# Nanobody design against a putative transcriptional regulator from Sporocytophaga

Target sequence: MAIKPDERIKQIEKMAKALGDKNRLVILQTIAEKGCVNCTEFTEVINLAQPSVSHHIKILVDSGLINSDKEGRFVKLCINRENIEEFNAFLNDINKF

Starting nanobody, numbered sequentially along the chain: QVQLVESGGGLVQAGGSLKVSCAASGRTFNIIMIAWFRQAPGKEREFVSGILFDVIPLYADSVKGRFTISRDNTKNTVSLQMDSLKPEDTAVYYCAARVRAYEDVEDPKDFDYWGQGTQVTVSS

Predicted structure:
Amino acid sequence: MAIKPDERIKQIEKMAKALGDKNRLVILQTIAEKGCVNCTEFTEVINLAQPSVSHHIKILVDSGLINSDKEGRFVKLCINRENIEEFNAFLNDINKF
Amino acid sequence: QVQLVESGGGLVQAGGSLKVSCAASGRTFNIIMIAWFRQAPGKEREFVSGILFDVIPLYADSVKGRFTISRDNTKNTVSLQMDSLKPEDTAVYYCAARVRAYEDVEDPKDFDYWGQGTQVTVSS
């Protein structure tokens, strides 16, 4: 049986790769616990060297696991719940068979 | 210990396009955000666009939909593609970088390093 490549699989792949790092899992938990975080909260909470924090944020945003929301002159980082639900649905489909 | 060099300014007709670029050098791995500010005669510097954490593009409302910020072929070069230019976009455009996190992403006082500026003039 051939599996056709599509945007869903590409999206799932990006999220899976982003989840494959202990620091990024902790970052996701931290954002989820606070709901959304601003730039100051995020860089302080992780307490890693800033290049490491920026690297992980880039991967998480590129994967679609987190998104940004600009409210005036402030930016918040939030869990992308729609994409989390899509990832969960993918795993649930596999688990049913 | 970060140097910023702008390029690409010039004169263009209203409705036209122009691309400005900012090359960063030195200790750039600590940069949290690279942004473009502009200053017209008699006005304060104002935020135009920036890239936060090397991944999150930000735009002032006045340029949203007309300007596109991007990183070029290197992590240390940031470009601003300016389309549908208007005479009110005429200003000196400055590249700026910040190495510390502050809540306000648009305040020029929170940017630690500045380029010399490049003139953009839009004629009607």

All structures and effects on binding described here come from computer models and have not been tested by experiment.

## CDR2 and the acidic stretch of CDR3

Design 1 introduced V55Y into CDR2 of the starting nanobody, which served as the first parent. The valine had rested against K58 and V61 on a target helix. Predicted binding was greatly reduced, and the parent was kept. The mutant could not be placed reliably on the target, so its contacts were unknown, but a tyrosine ring may have been too bulky for a site that held a small aliphatic side chain.

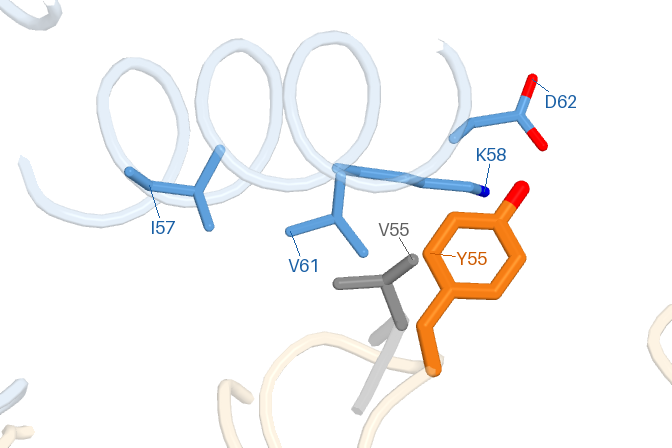
V55Y near target I57, K58, V61 and D62, with the old side chain in gray, the new one in orange and target residues in blue. Throughout, dashed lines are the polar contacts of just the one model drawn; a bond that most other predictions lack is treated as absent in the text.

Design 2 combined F53L in CDR2 with D104E in CDR3. The phenylalanine had lain against target C39, S54 and I57, while the aspartate formed a salt bridge with target R73. This design ranked far lower and was dropped. No dependable model of the complex emerged. Leucine offers less surface than an aromatic ring, and glutamate holds its charge farther from the backbone; either difference could have been responsible.

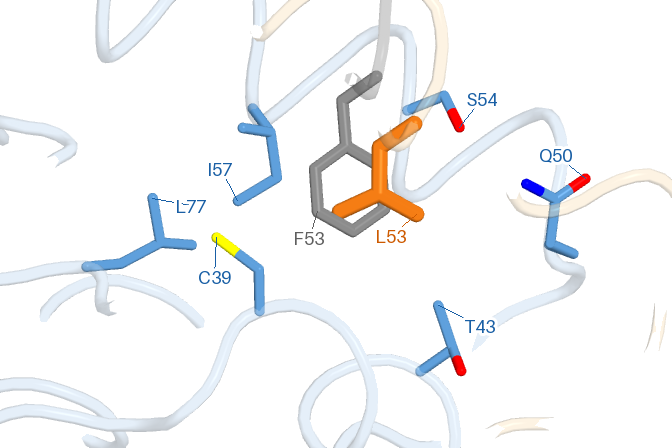
F53L beside target C39, S54 and I57.

Design 3 carried V105L and D107L, both in CDR3. The valine had touched target V75 and made a backbone-to-backbone hydrogen bond with target R73, which the aspartate only grazed. The predicted effect was negative, so the parent stayed. L105 preserved the valine's interactions, and L107 had no consistent partner. Elsewhere, the backbone of binder Y59 gained a hydrogen bond to target K70, but binder I32 lost touch with target Q50 and binder I56 with target V61. These distant changes suggested a small shift of the whole nanobody, which could not be assigned to either mutation alone.

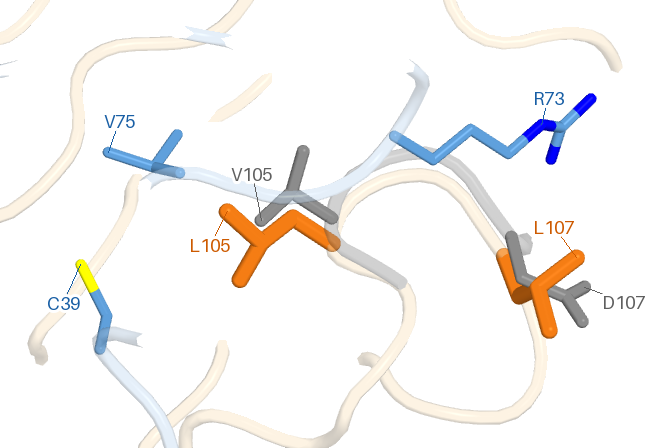
V105L and D107L with target C39, R73 and V75.

Design 4 made the single CDR3 mutation E106D. The glutamate had formed a salt bridge with target K70 and leaned against target R73. The design ranked far below the parent and was discarded, and its position on the target was uncertain. Aspartate has the same charge but is shorter by a methylene group, so the likely problem was reach. A chemically conservative mutation can be costly when a salt bridge depends on length.

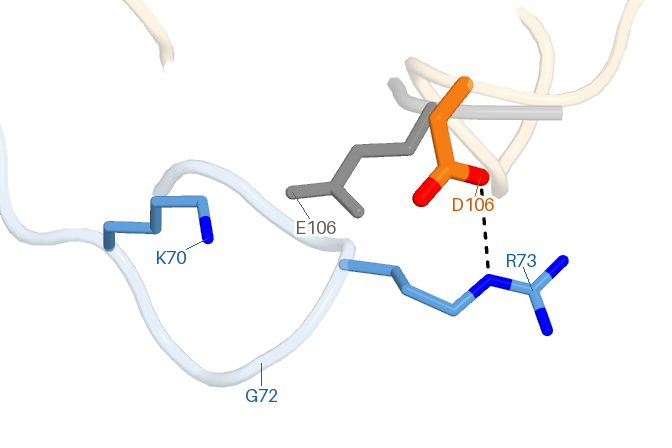
E106D with target K70, G72 and R73.

Design 5 paired Y59F in CDR2 with D104Y in CDR3. Binder Y59 had only brushed target K70, whereas D104 was salt-bridged to target R73. Predicted binding was reduced, and neither mutation was kept. The modeled arrangement was again too uncertain to interpret. Removing the charge opposite the arginine was a plausible cause, although the loss of the hydroxyl at binder position 59 was not tested separately.

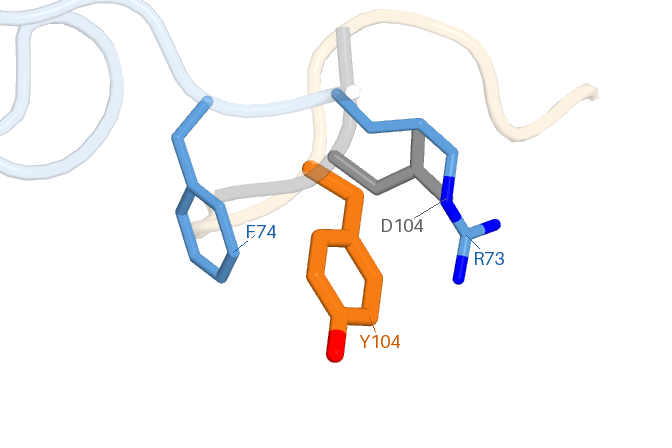
D104Y beside target R73 and F74.

## CDR1 and CDR2 along the target helix

Design 6 brought together F29S in CDR1 and V55I in CDR2. The phenylalanine had rested on target P51, and the valine on target K58 and V61. The predicted effect was positive, and this design became the parent. S29 made only glancing contact with the proline, while I55 kept the valine's partners. Isoleucine retains the branched shape of valine and adds a carbon, which may have filled the site more snugly without the bulk of tyrosine. The share due to each mutation was unknown, but the aromatic ring at binder position 29 was evidently dispensable in this combination.

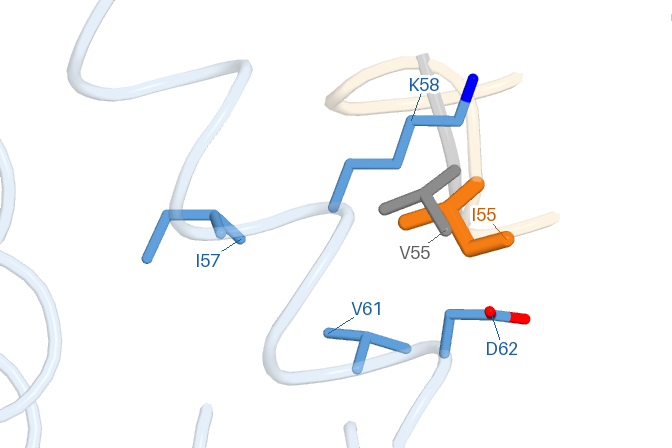
V55I beside target I57, K58, V61 and D62.

Design 7 changed neighboring CDR2 residues through L52G and F53L. In the new parent, the leucine contacted target V75 and the phenylalanine contacted target S54 and I57. Predicted binding was sharply reduced, and the pair was rejected. No trustworthy binding geometry was found. Both mutations removed nonpolar surface, and glycine could also have loosened the loop. F53L had now appeared in two poorly ranked designs, though never on its own.

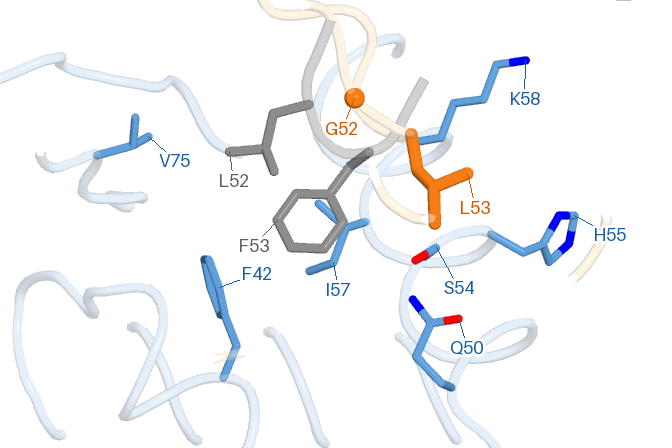
L52G and F53L laid onto the earlier design's pose, with target S54, I57, K58 and V75.

Design 8 introduced S29D where the CDR1 serine lightly touched target P51. Predicted binding was essentially unchanged, and serine was retained. The aspartate met the proline just as lightly. This position probably lay at the rim of the interface, where a new charge could remain in water at little cost or benefit.

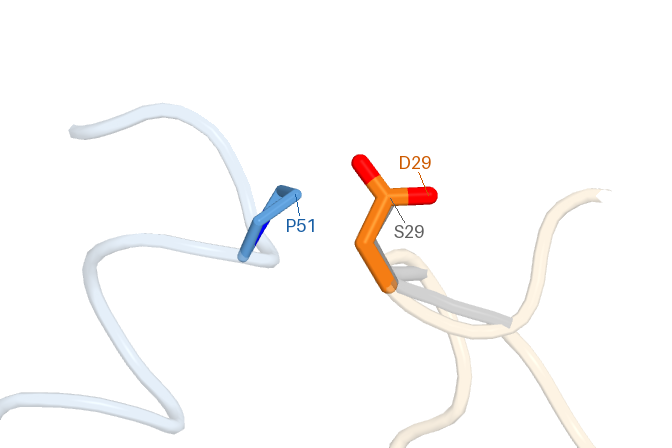
S29D near target P51.

## CDR3 around target C39 and T40

Design 9 contained A101L and E103D in CDR3. The alanine had scarcely reached target C39 and T43, and the glutamate had lain against target N38, T40 and F74. The design ranked higher and replaced the parent. L101 now settled against target C39, T40 and Q50. D103 kept the glutamate's neighbors and added hydrogen bonds to the backbone of target C39 and T40, as well as to the T40 side chain. Binder E106 also gained a salt bridge with target R73.

The leucine probably filled space that alanine had left open. The shorter acid, meanwhile, seemed well placed to cap the helix beginning near target C39, since backbone NH groups at the start of a helix are good partners for a carboxylate. Both explanations were plausible, and the paired mutations did not distinguish between them.

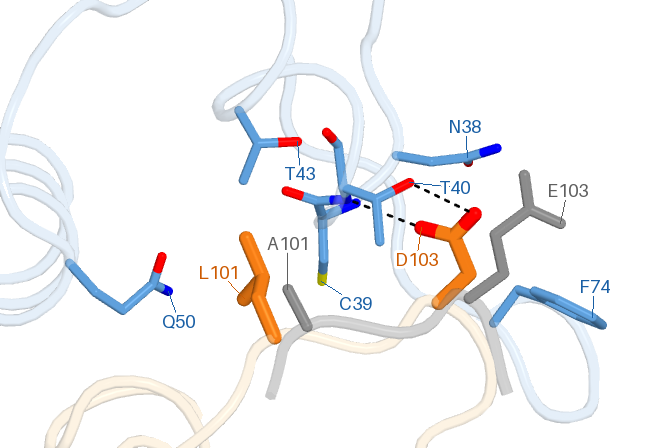
A101L and E103D with target N38, C39, T40, T43, Q50 and F74.

Design 10 combined the reversion I55V with L101G. The isoleucine had contacted target K58 and V61, and the leucine target C39, T40 and Q50. The predicted effect was strongly negative, leaving design 9 as the parent. V55 kept the same partners. G101 made a backbone hydrogen bond to target Q50 but lacked the leucine's packing, and binder D103 lost its bonds to the backbone of target C39 and T40. This pattern hinted that a side chain at position 101 helped to hold CDR3 in place, although the reversion may also have contributed.

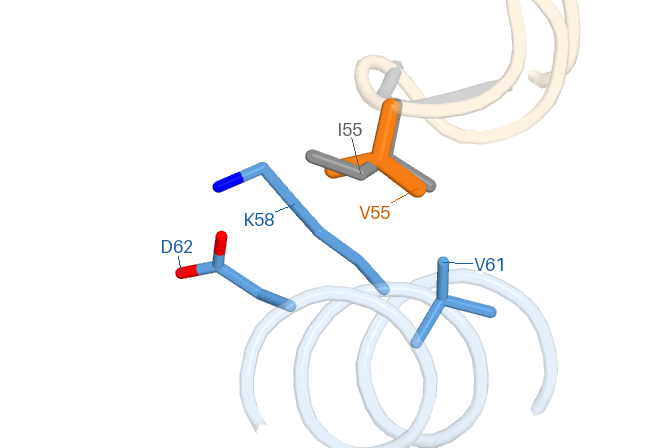
I55V beside target K58, V61 and D62.

Design 11 altered adjacent CDR3 acids with D103L and D104E. D103 had been hydrogen-bonded to target C39 and T40, and D104 had been paired with target R73. The design ranked much lower and was set aside. L103, whose side chain cannot form hydrogen bonds, touched only target F74. E104 maintained the salt bridge and also reached target F74, but binder E106 lost its bridge to target R73. The missing hydrogen bonds at position 103 offered the simplest explanation, though the longer E104 might have disturbed the arrangement around the arginine.

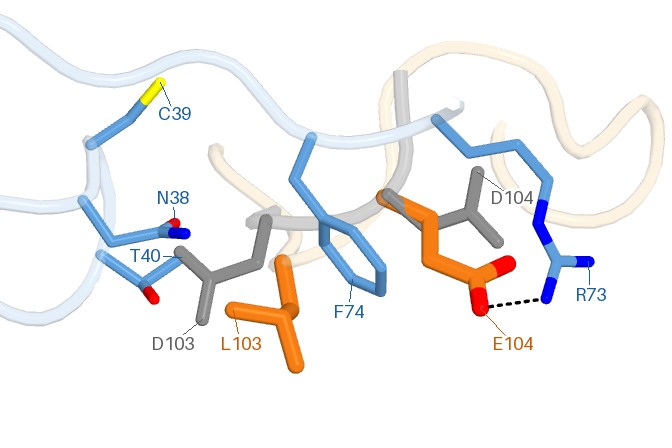
D103L and D104E with target N38, C39, T40, R73 and F74.

## The rim and the basic patch

Design 12 made the CDR1 mutation N30S at a residue that just grazed target P51. It ranked about level with the parent, which was kept. Serine made the same faint contact, suggesting that neither small polar side chain contributed much there.

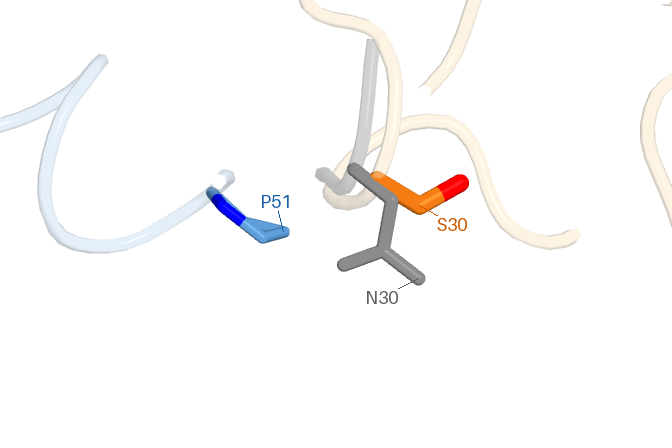
N30S near target P51.

Design 13 introduced V99L in CDR3, where the valine had marginal contact with target Q50. The predicted effect was neutral, and the mutation was not adopted. Leucine made no persistent contact with the target, so its extra nonpolar surface apparently had nothing to cover.

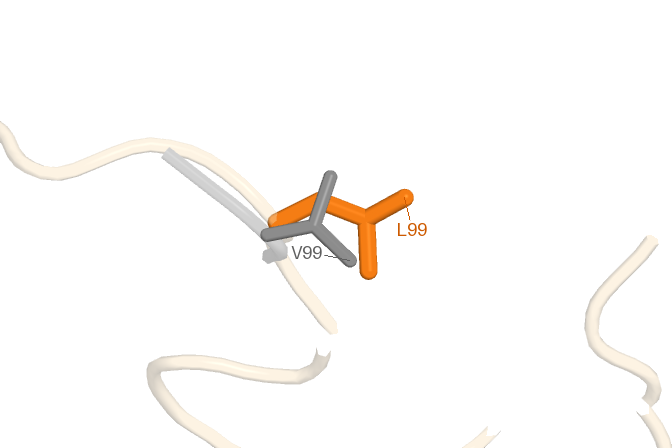
V99L, with no target residue close enough to be drawn.

Design 14 carried E106Y. In the parent, this CDR3 glutamate formed salt bridges with both K70 and R73 of the target. Predicted binding was heavily reduced, and glutamate stayed. The tyrosine still lay against the arginine but could form no salt bridge. Binder I56 also lost contact with target V61, binder L58 with target K70, and binder D103 lost its hydrogen bond to the target C39 backbone. Taken with E106D, this result implied that the position needed both negative charge and sufficient length.

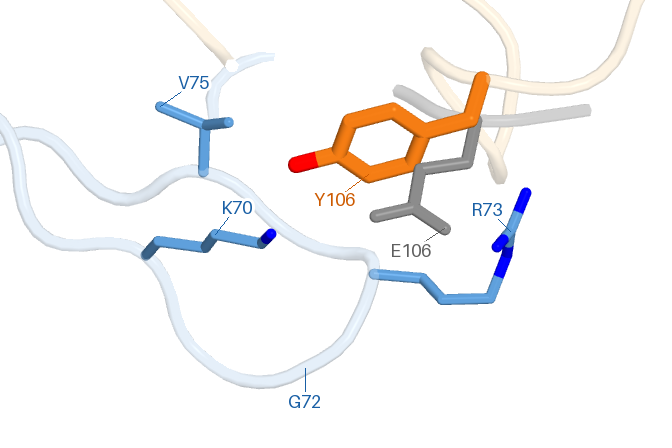
E106Y with target K70, G72, R73 and V75.

Design 15 placed I32N in CDR1, where the isoleucine skimmed target Q50 and S54. Predicted binding showed no clear change, and the parent was retained. Asparagine touched the same residues just as lightly. The similar ranking of a nonpolar and a polar side chain suggested that this position was also peripheral.

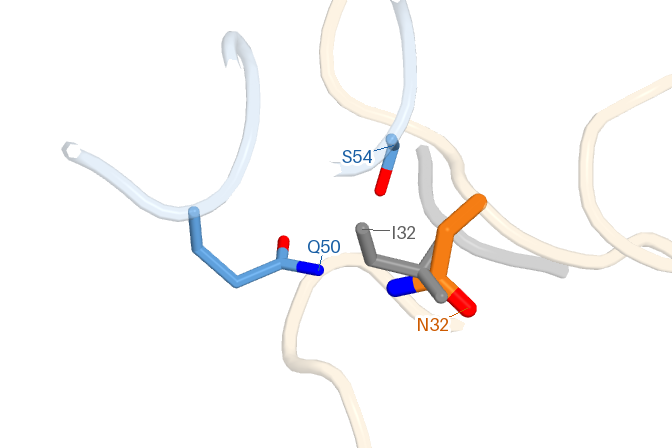
I32N near target Q50 and S54.

## The surface between target C39 and the Q50 helix

Design 16 joined L52F in CDR2 with L101G in CDR3. L52 had touched target V75, and L101 had covered target C39, T40 and Q50. The design ranked far lower and was not carried forward. F52 kept target V75 and reached target C39, and binder Y102 gained contact with target C39 and T43. However, G101 only brushed target Q50, and binder D103 lost its hydrogen bonds to target C39 and T40. Both designs containing G101 had thus disrupted the bonding of D103, which supported a structural role for the side chain at position 101, though neither isolated it.

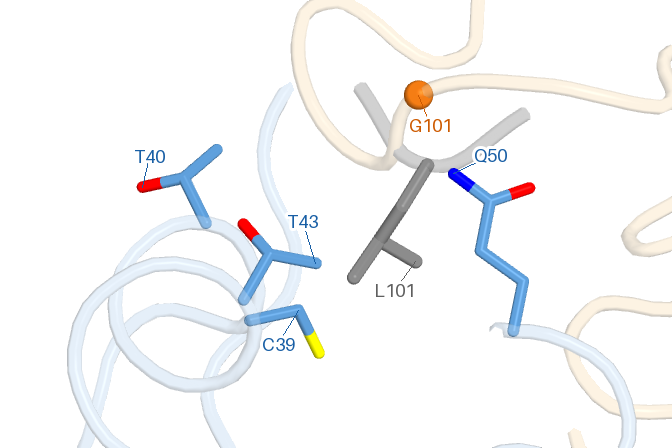
L101G with target C39, T40, T43 and Q50.

Design 17 made the single mutation F53N, replacing the CDR2 ring that lay against target C39, S54 and I57. The predicted effect was negative, and phenylalanine remained. Asparagine stayed near target S54 and I57 and hydrogen-bonded to the serine, but no longer reached the cysteine. Binder L101 gained contact with target V53, while binder D103 lost its bond to the target C39 backbone. The new hydrogen bond apparently did not make up for the ring's broad nonpolar surface.

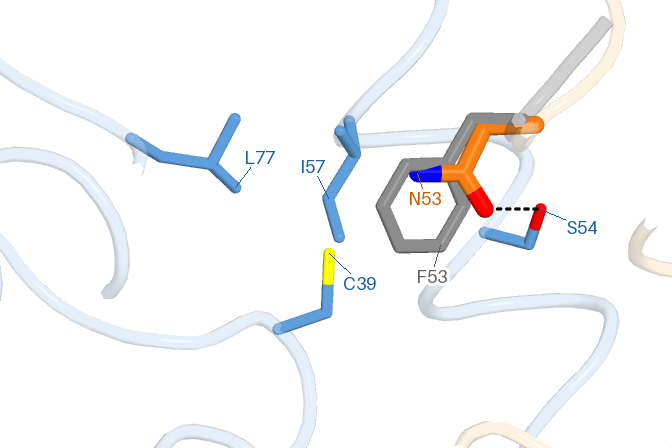
F53N with target C39, S54, I57 and L77.

Design 18 introduced L101I at the CDR3 residue contacting target C39, T40 and Q50. Predicted binding was improved, and this design became the parent. Isoleucine kept those contacts, extended to target V53 and made a backbone hydrogen bond to target Q50. Because the two side chains are isomers, the gain probably came from shape. Branching closer to the backbone may have both fitted the surface better and favored a loop conformation that allowed the hydrogen bond.

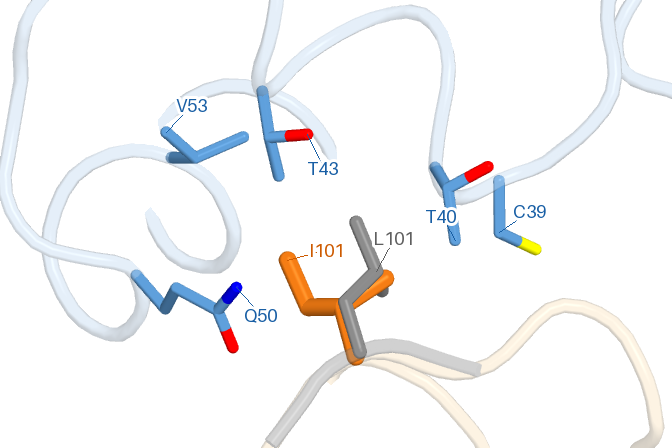
L101I with target C39, T40, T43, Q50 and V53.

Design 19 made the CDR3 mutation R100K, at an arginine that only just reached target Q50. Its rank was about the same as the parent's, so arginine was kept. Lysine made a similarly faint contact, and binder I32 lost its packing against target Q50. The two basic side chains seemed interchangeable here, and the lost contact appeared to matter little, in keeping with the neutral result for I32N.

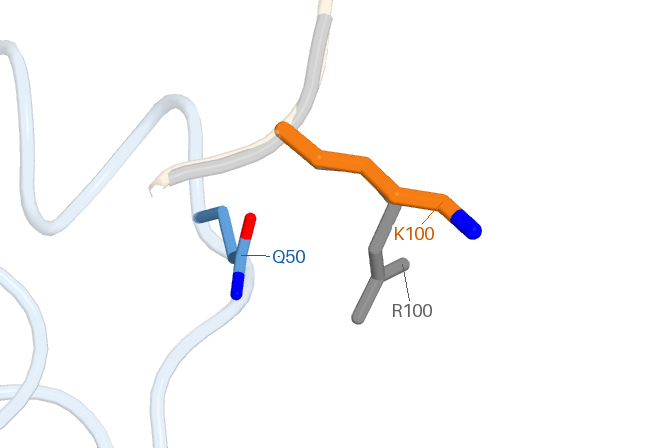
R100K near target Q50.

## The interface as a whole

Design 18 was the best overall. It differed from the starting nanobody by F29S, V55I, A101I and E103D, ranked far higher, and had a confidently modeled interface.

Its sequence was: QVQLVESGGGLVQAGGSLKVSCAASGRTSNIIMIAWFRQAPGKEREFVSGILFDIIPLYADSVKGRFTISRDNTKNTVSLQMDSLKPEDTAVYYCAARVRIYDDVEDPKDFDYWGQGTQVTVSS

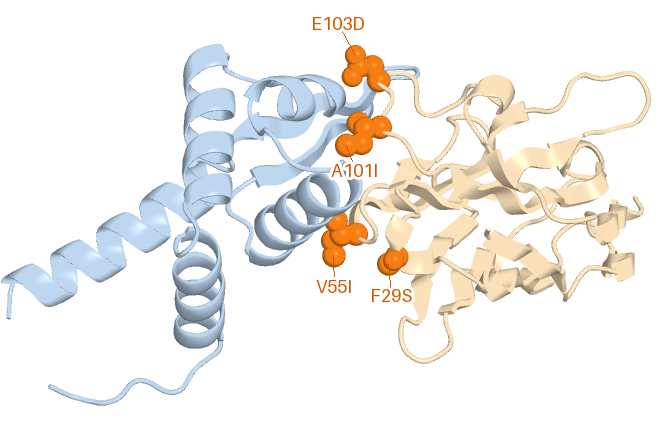
The whole final complex, with the target in pale blue, the nanobody in pale orange and the side chains that differ from the start as orange spheres.

The predictions favored a well-fitted nonpolar surface on CDR2, with an aromatic F53 against target C39, S54 and I57 and a compact, branched residue such as I55 against target K58 and V61. Binder L52, I56 and L58 extended this surface across target V61, S68, K70 and V75, and binder D54 formed a salt bridge with target K58, although none of these was varied on its own.

In CDR3, the models preferred isoleucine at position 101, lying among target C39, T40, Q50 and V53, together with an aspartate at 103 that could hydrogen-bond to the backbone of target C39 and T40. The target's basic patch was best matched by D104 opposite R73 and the longer E106 reaching both K70 and R73. Between those acids, binder V105 paired its backbone with that of target R73. Binder positions 29, 30, 32, 99 and 100 tolerated the alternatives tried.

The predictions argued against tyrosine at binder position 55, asparagine at 53, and a shorter or uncharged residue at 106. With less certainty, because the mutations came in pairs, they also disfavored glycine at 52 or 101, leucine at 53 or 103, and replacement of D104. Above all, they favored matching the length and shape of each side chain to its site, since even a closely related residue could change predicted binding greatly.